# Side-chain replacements in a nanobody against an Lrp/AsnC family regulator

The target is an Lrp/AsnC family transcriptional regulator from a Thermoprotei archaeon.

Target sequence: MVEAYIHIRVETGKGPEVIKQLRALPEVKEVHPVTGPYDIIAKIEVTNTKALTELLVTKMHKIEGIRDTTTSIILD

Starting nanobody, numbered sequentially along the chain: EVQLVESGGGLVQAGESLRLSCAASGSDLDYSYVGWYRQPPGKQREGVAAIDPDGTTEYAESVKGRFAISKANAKNTVYLQMNSLRPEDTAVYYCKVMDILATYWGQGTQVTVSS

Computed backbone of the complex, before any changes:
Amino acid sequence: MVEAYIHIRVETGKGPEVIKQLRALPEVKEVHPVTGPYDIIAKIEVTNTKALTELLVTKMHKIEGIRDTTTSIILD
Amino acid sequence: EVQLVESGGGLVQAGESLRLSCAASGSDLDYSYVGWYRQPPGKQREGVAAIDPDGTTEYAESVKGRFAISKANAKNTVYLQMNSLRPEDTAVYYCKVMDILATYWGQGTQVTVSS
């Protein structure tokens, strides 16, 4: 089981649509708009690093409006 | 440290071709999404072409049949072949790499297509 936070920056005006699409993904457990240098934080759970790669590299890039991502893998 | 270096841009006439390259270091493109994006003058950056780790490609409707994305995994390099160029293809072209850690962008290369 791999858990991570994904910090997401979105294109101007795309936040609500990106949040909606993120919440539709089964691996995504929480999605919140946030203040600071990123626009959205998502918490994800996947079974292994292969599943993490599939989510981030294959599924999330299909969500229109995501500009940048940074992954923080939970270590405890 | 991940570095992306684009090259191959320039000034060409409408109908001509260019090949852009994006050489990556610090990230293995076998396990990454790679996309080409462009920013036309005065407009927002838009997606052009992408290739997934399994080799599946996607294209913006405006470039289908004219542009082709490919990877040379031995060189850790992605290419964008741009044929039948039009003035509306004028833009700064960026490569984008997304791996499990982050999204990375190149510095951009200018493509200018004159009529």

All structures and binding outcomes here come from computation rather than experiment.

## Round 1: T103K

If T103K goes ahead, the incumbent is predicted to remain by far the better binder. In CDR3, T103 rests against target D68 and hydrogen-bonds to target T69, partly backbone to backbone. With lysine, no reliable binding pose emerges. Threonine favors extended strands, and a long, charged side chain may disturb this pairing.

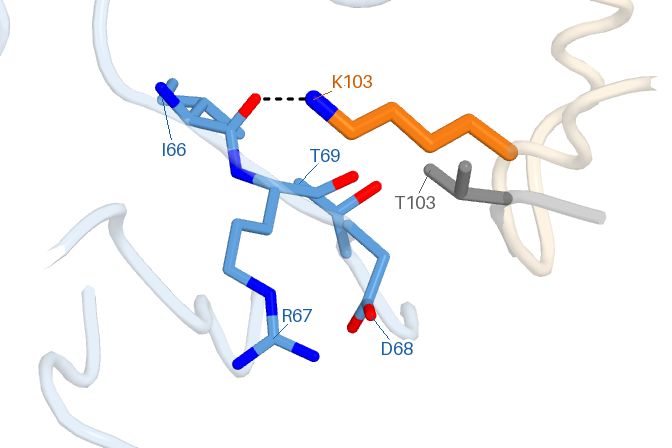
T103K beside target I66, R67, D68 and T69, with the old side chain gray, the new one orange and target residues blue. Each close-up shows one of several predicted models, with close polar atoms joined by dashes; the description keeps to bonds found in a majority of the models.

## Round 2: K96E

The K96E mutant shows diminished binding in the prediction. CDR3 residue K96 only grazes target I66 and R67, yet glutamate leaves the complex without a dependable pose. Such faint contacts do not explain the loss.

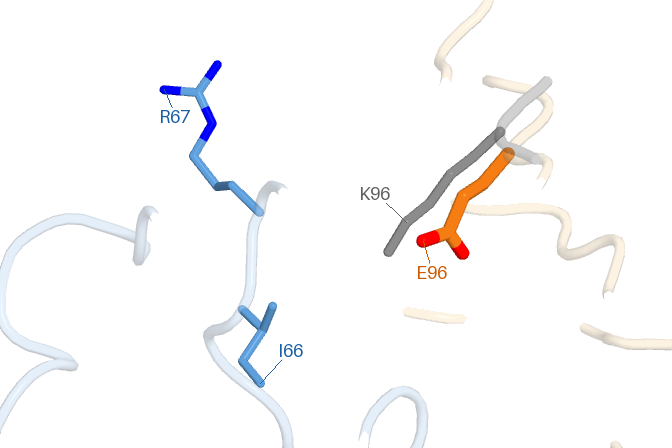
K96E near target I66 and R67.

## Round 3: Y33K + E58D

Introduce Y33K + E58D and the result is a large predicted improvement, making this the incumbent. In CDR1, Y33 lies against target V57 and H61, whereas K33 hydrogen-bonds to the H61 backbone. In CDR2, shortening E58 removes its faint contact with target H61 and K62.

The nanobody shifts, giving up hydrogen bonds from its D52 to target H61 and from its T103 to target T69. In exchange, framework Y37 hydrogen-bonds to target E11, and CDR2 residues D52 and D54 form salt bridges with target K62. This charge pairing plausibly drives the gain, though neither replacement is tested alone.

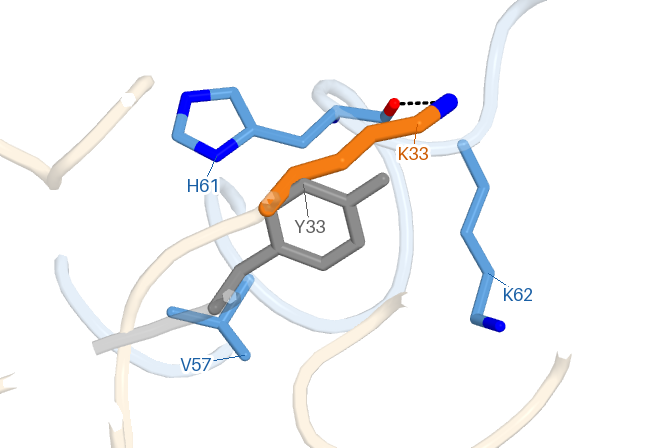
Y33K with target V57, H61 and K62.

## Round 4: Y31W + T56Y

With Y31W + T56Y, the incumbent is expected to stay the better binder. At CDR1 position 31, tryptophan merely brushes target V57, as tyrosine does. In CDR2, T56 skims target K62, while Y56 finds no lasting partner. The added bulk brings no new packing.

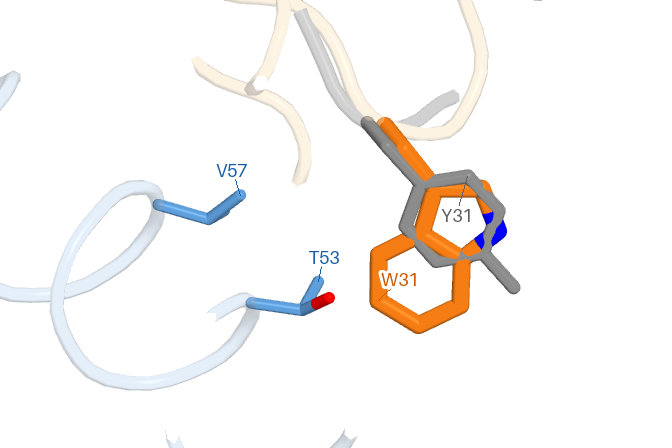
Y31W near target T53 and V57.

## Round 5: K33F + P53I

The K33F + P53I mutant has sharply diminished predicted binding. Phenylalanine leans on target V57 and H61 but cannot supply lysine's hydrogen bond. Isoleucine at CDR2 position 53 contacts target V57, as proline does. The pose shifts and recovers the starting hydrogen bonds, but loses both salt bridges to target K62 and the bond to target E11, apparently a poor exchange.

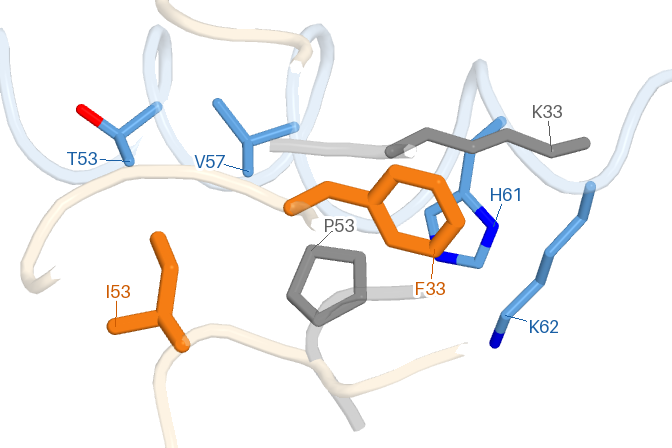
K33F + P53I among target T53, V57, H61 and K62.

## Round 6: K33Y + L101I

Introduce K33Y + L101I and modelled binding declines steeply. CDR3 position 101 keeps its backbone hydrogen bond to target T71 with either side chain. Tyrosine 33 trades lysine's bond to target H61 for packing, and the nanobody's Y37, D54 and K96 lose their links to target E11, K62 and R67, respectively. The resemblance to round 5 points toward position 33.

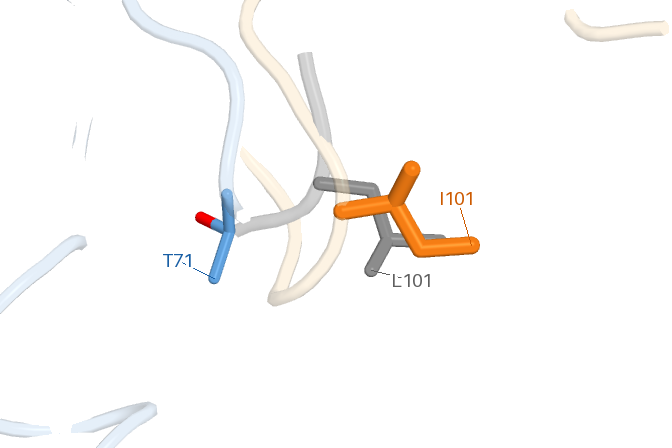
L101I beside target T71.

## Round 7: D52Y + T103A

If D52Y + T103A goes ahead, the incumbent is predicted to bind much better than the variant. Y52 lies against target K62 without aspartate's salt bridge. A103 still touches target D68 but loses the hydrogen bonds to T69, and the bond to target E11 also disappears. A new salt bridge from nanobody K96 to target D68 seems insufficient compensation.

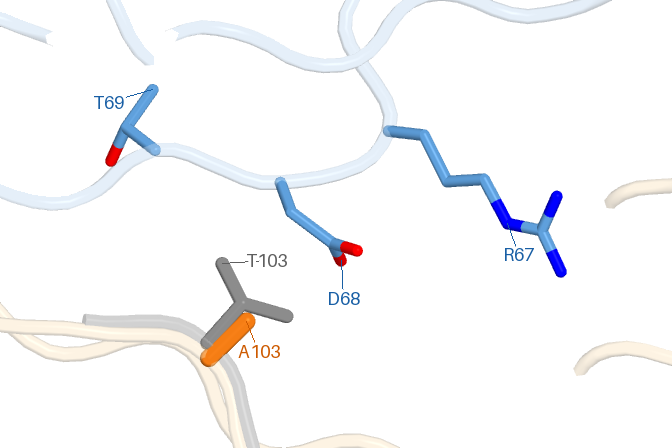
T103A with target R67, D68 and T69.

## Round 8: K33Y + A102G

In the K33Y + A102G mutant, computed binding is greatly diminished. CDR3 position 102 stays at the fringe of the target strand around T69 and T70 as either alanine or glycine. Tyrosine 33 again replaces a hydrogen bond with packing, and both salt bridges to target K62 vanish, along with the bond to E11. The recurring pattern suggests that K33 supports polar contacts beyond its own.

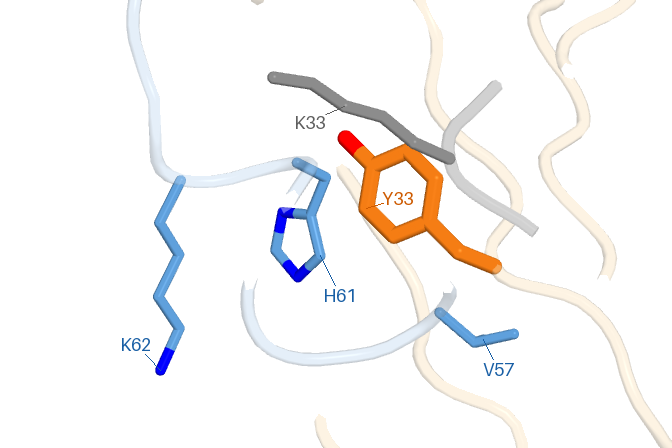
K33Y against target V57, H61 and K62.

## Round 9: Y31H + P53S

Introduce Y31H + P53S and predicted binding improves, giving a new incumbent. H31 settles against target T53 and V57, where tyrosine only grazes V57, while S53 gives up most of proline's contact with V57.

Nanobody K33, Y37 and M98 gain packing on target H61, R67 and T69, respectively, and framework R45 no longer sits close to the like-charged target R67. The smaller side chains may together let the nanobody seat more snugly.

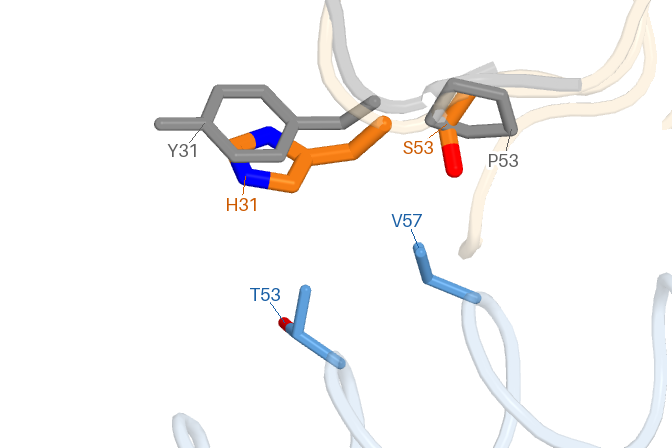
Y31H + P53S beside target T53 and V57.

## Round 10: S53K + I100Y

Should S53K + I100Y go ahead, the incumbent is expected to be far superior. CDR3 residue I100 nestles against target T53 and L56 while its backbone hydrogen-bonds to target T71; nanobody S53 has only a light contact with target V57. The variant yields no convincing pose. Both replacements add bulk near the same helix, so either could cause crowding.

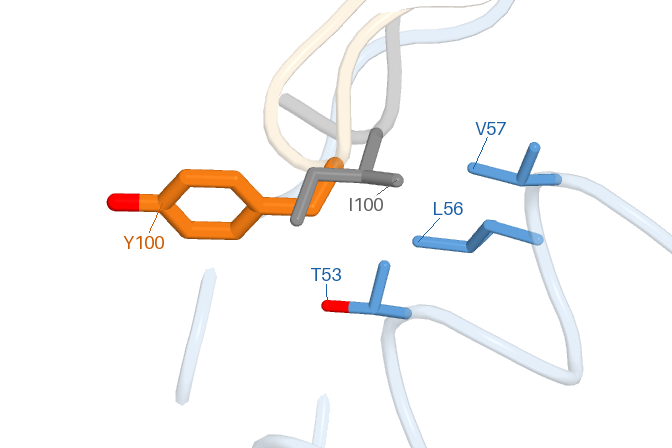
I100Y near target T53, L56 and V57.

## Round 11: D52I + M98L

The D52I + M98L mutant shows much weaker predicted binding and no reliable pose. Isoleucine removes the charge that pairs with target K62. In CDR3, flexible M98 spans target H61, I66, D68 and T69, a surface that branched leucine may follow less well. The two effects cannot be separated.

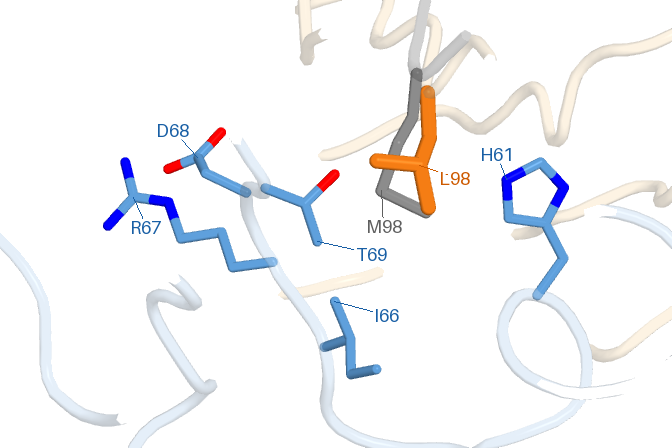
M98L among target H61, I66, R67, D68 and T69.

## Round 12: M98Y + I100H

Introduce M98Y + I100H and the model gives a severe decline in binding, with no trustworthy pose. Two well-packed, nonpolar CDR3 side chains become rigid, more polar rings. These may fit poorly where methionine meets target H61 and I66, or where isoleucine meets target T53 and L56.

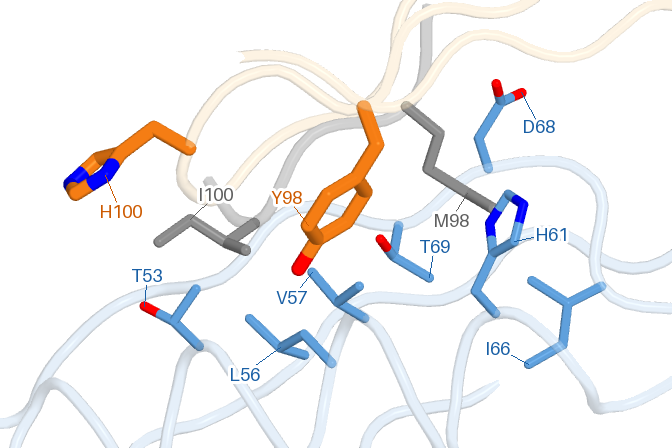
M98Y + I100H with target T53, L56, V57, H61, I66, D68 and T69.

## Round 13: K33T + I100F

If K33T + I100F goes ahead, the incumbent keeps a wide predicted lead. No dependable pose forms. Threonine is probably too short to reproduce lysine's hold on target H61, and phenylalanine puts another ring beside target L56. Every ring tried at position 100 accompanies a lost pose, though always alongside a second replacement.

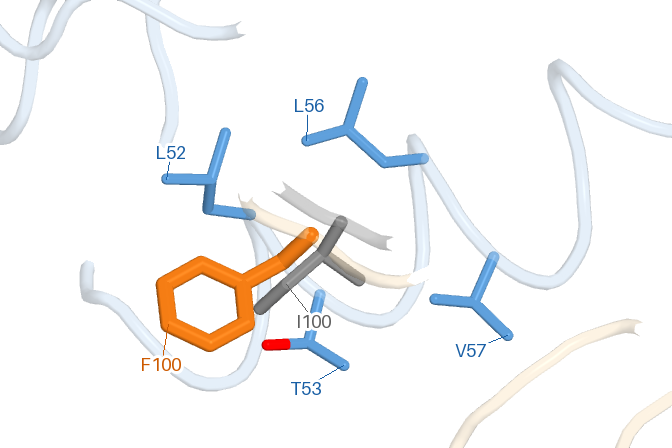
I100F near target L52, T53, L56 and V57.

## Round 14: D54N

The D54N mutant has greatly diminished modelled binding. Asparagine is about the size of aspartate but neutral, and the salt bridge to target K62 fades to a glancing contact. Nanobody R45 again approaches target R67, and nanobody M98 loses its packing on target T69. This single replacement strongly suggests that the negative charge matters.

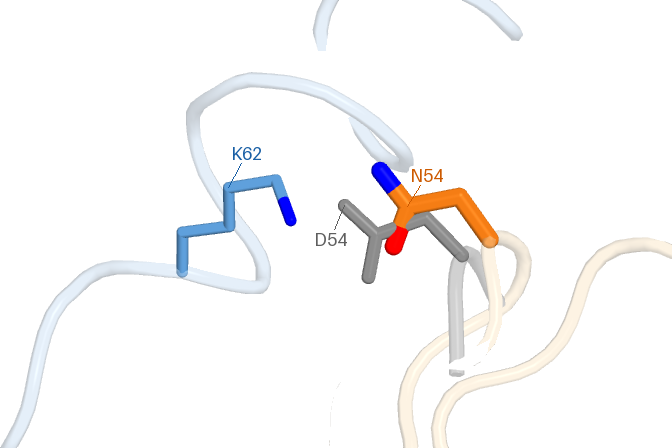
D54N beside target K62.

## Round 15: K33Y + S53P

Introduce K33Y + S53P and predicted binding falls sharply. Both restored residues rest on target V57, but the side-chain hydrogen bond from position 33 to target H61 is gone. As the pose shifts, nanobody H31 leaves target T53, and nanobody Y37 leaves target E11 and R67. Extra packing on V57 again seems a poor substitute for the contacts that accompany lysine.

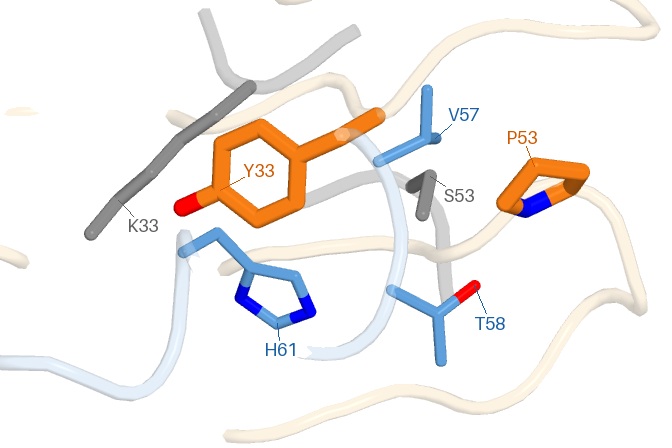
K33Y + S53P with target V57, T58 and H61.

## Round 16: D54L

With D54L, the incumbent is computed to be much the better binder. Leucine finds packing on target V57 and T58 but forfeits the salt bridge to K62, and nanobody Y37 loses contact with target R67. Neither a neutral amide nor a hydrophobic group appears able to stand in for aspartate.

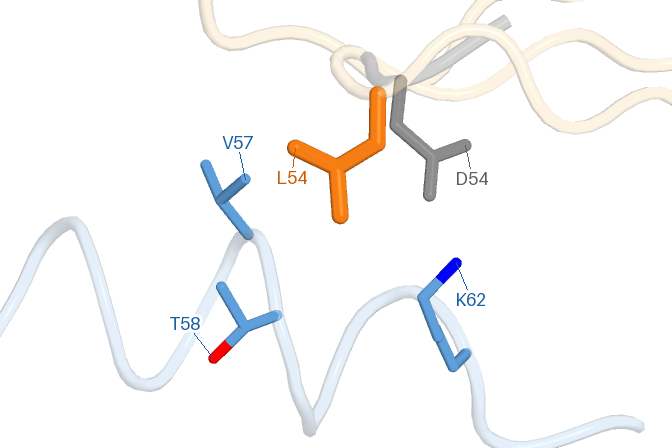
D54L near target V57, T58 and K62.

## Round 17: I100V

The I100V mutant shows enhanced predicted binding and becomes the incumbent. Valine keeps the packing on target T53 and L56 and the backbone bond to target T71, so the contacts alone do not explain the gain. One carbon smaller, it may fit a tight site more comfortably, which would agree with the results for rings here.

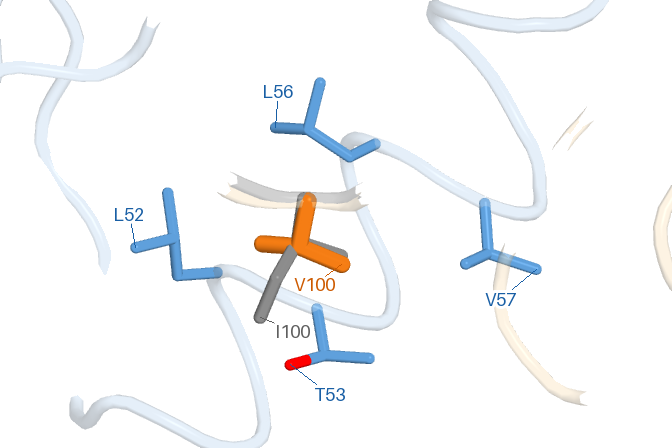
I100V beside target L52, T53, L56 and V57.

## What the predictions favor

The best design carries Y31H + Y33K + P53S + E58D + I100V. Its interface is modelled with confidence, and it is predicted to bind far better than the starting nanobody.

Final sequence: EVQLVESGGGLVQAGESLRLSCAASGSDLDHSKVGWYRQPPGKQREGVAAIDSDGTTDYAESVKGRFAISKANAKNTVYLQMNSLRPEDTAVYYCKVMDVLATYWGQGTQVTVSS

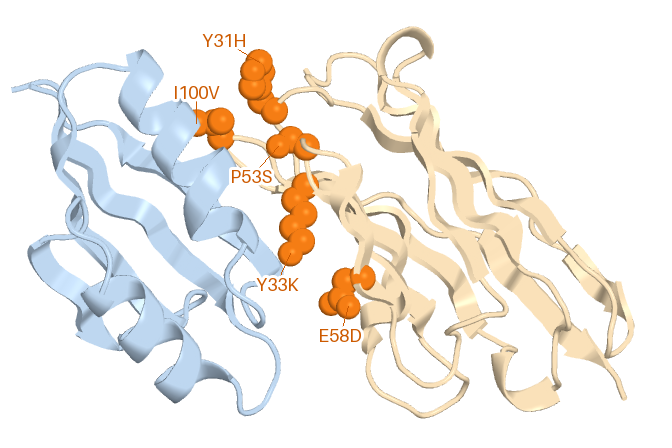
The final complex, with the target pale blue, the nanobody pale orange and side chains that differ from the start as orange spheres.

Against the target's helical surface, the predictions favor aspartates at nanobody positions 52 and 54 to pair with target K62, with the clearest evidence at 54. They favor lysine at 33, reaching the backbone of target H61, and the combination of histidine at 31 and serine at 53 near target V57.

In CDR3, position 100 suits a small, branched hydrophobic residue against target T53 and L56, while methionine at 98 bridges target H61 and the neighboring strand. The backbones of nanobody V100, L101 and T103 bond to that strand at target T69 and T71. Nanobody Y37, K96 and W105 add hydrogen bonds to target E11, R67 and D68, respectively.

The predictions argue against neutralizing nanobody position 54, reversing the charge at 96 or placing lysine at 103. On evidence from paired replacements, they also discourage rings at 33 and 100, and changes to D52 or M98.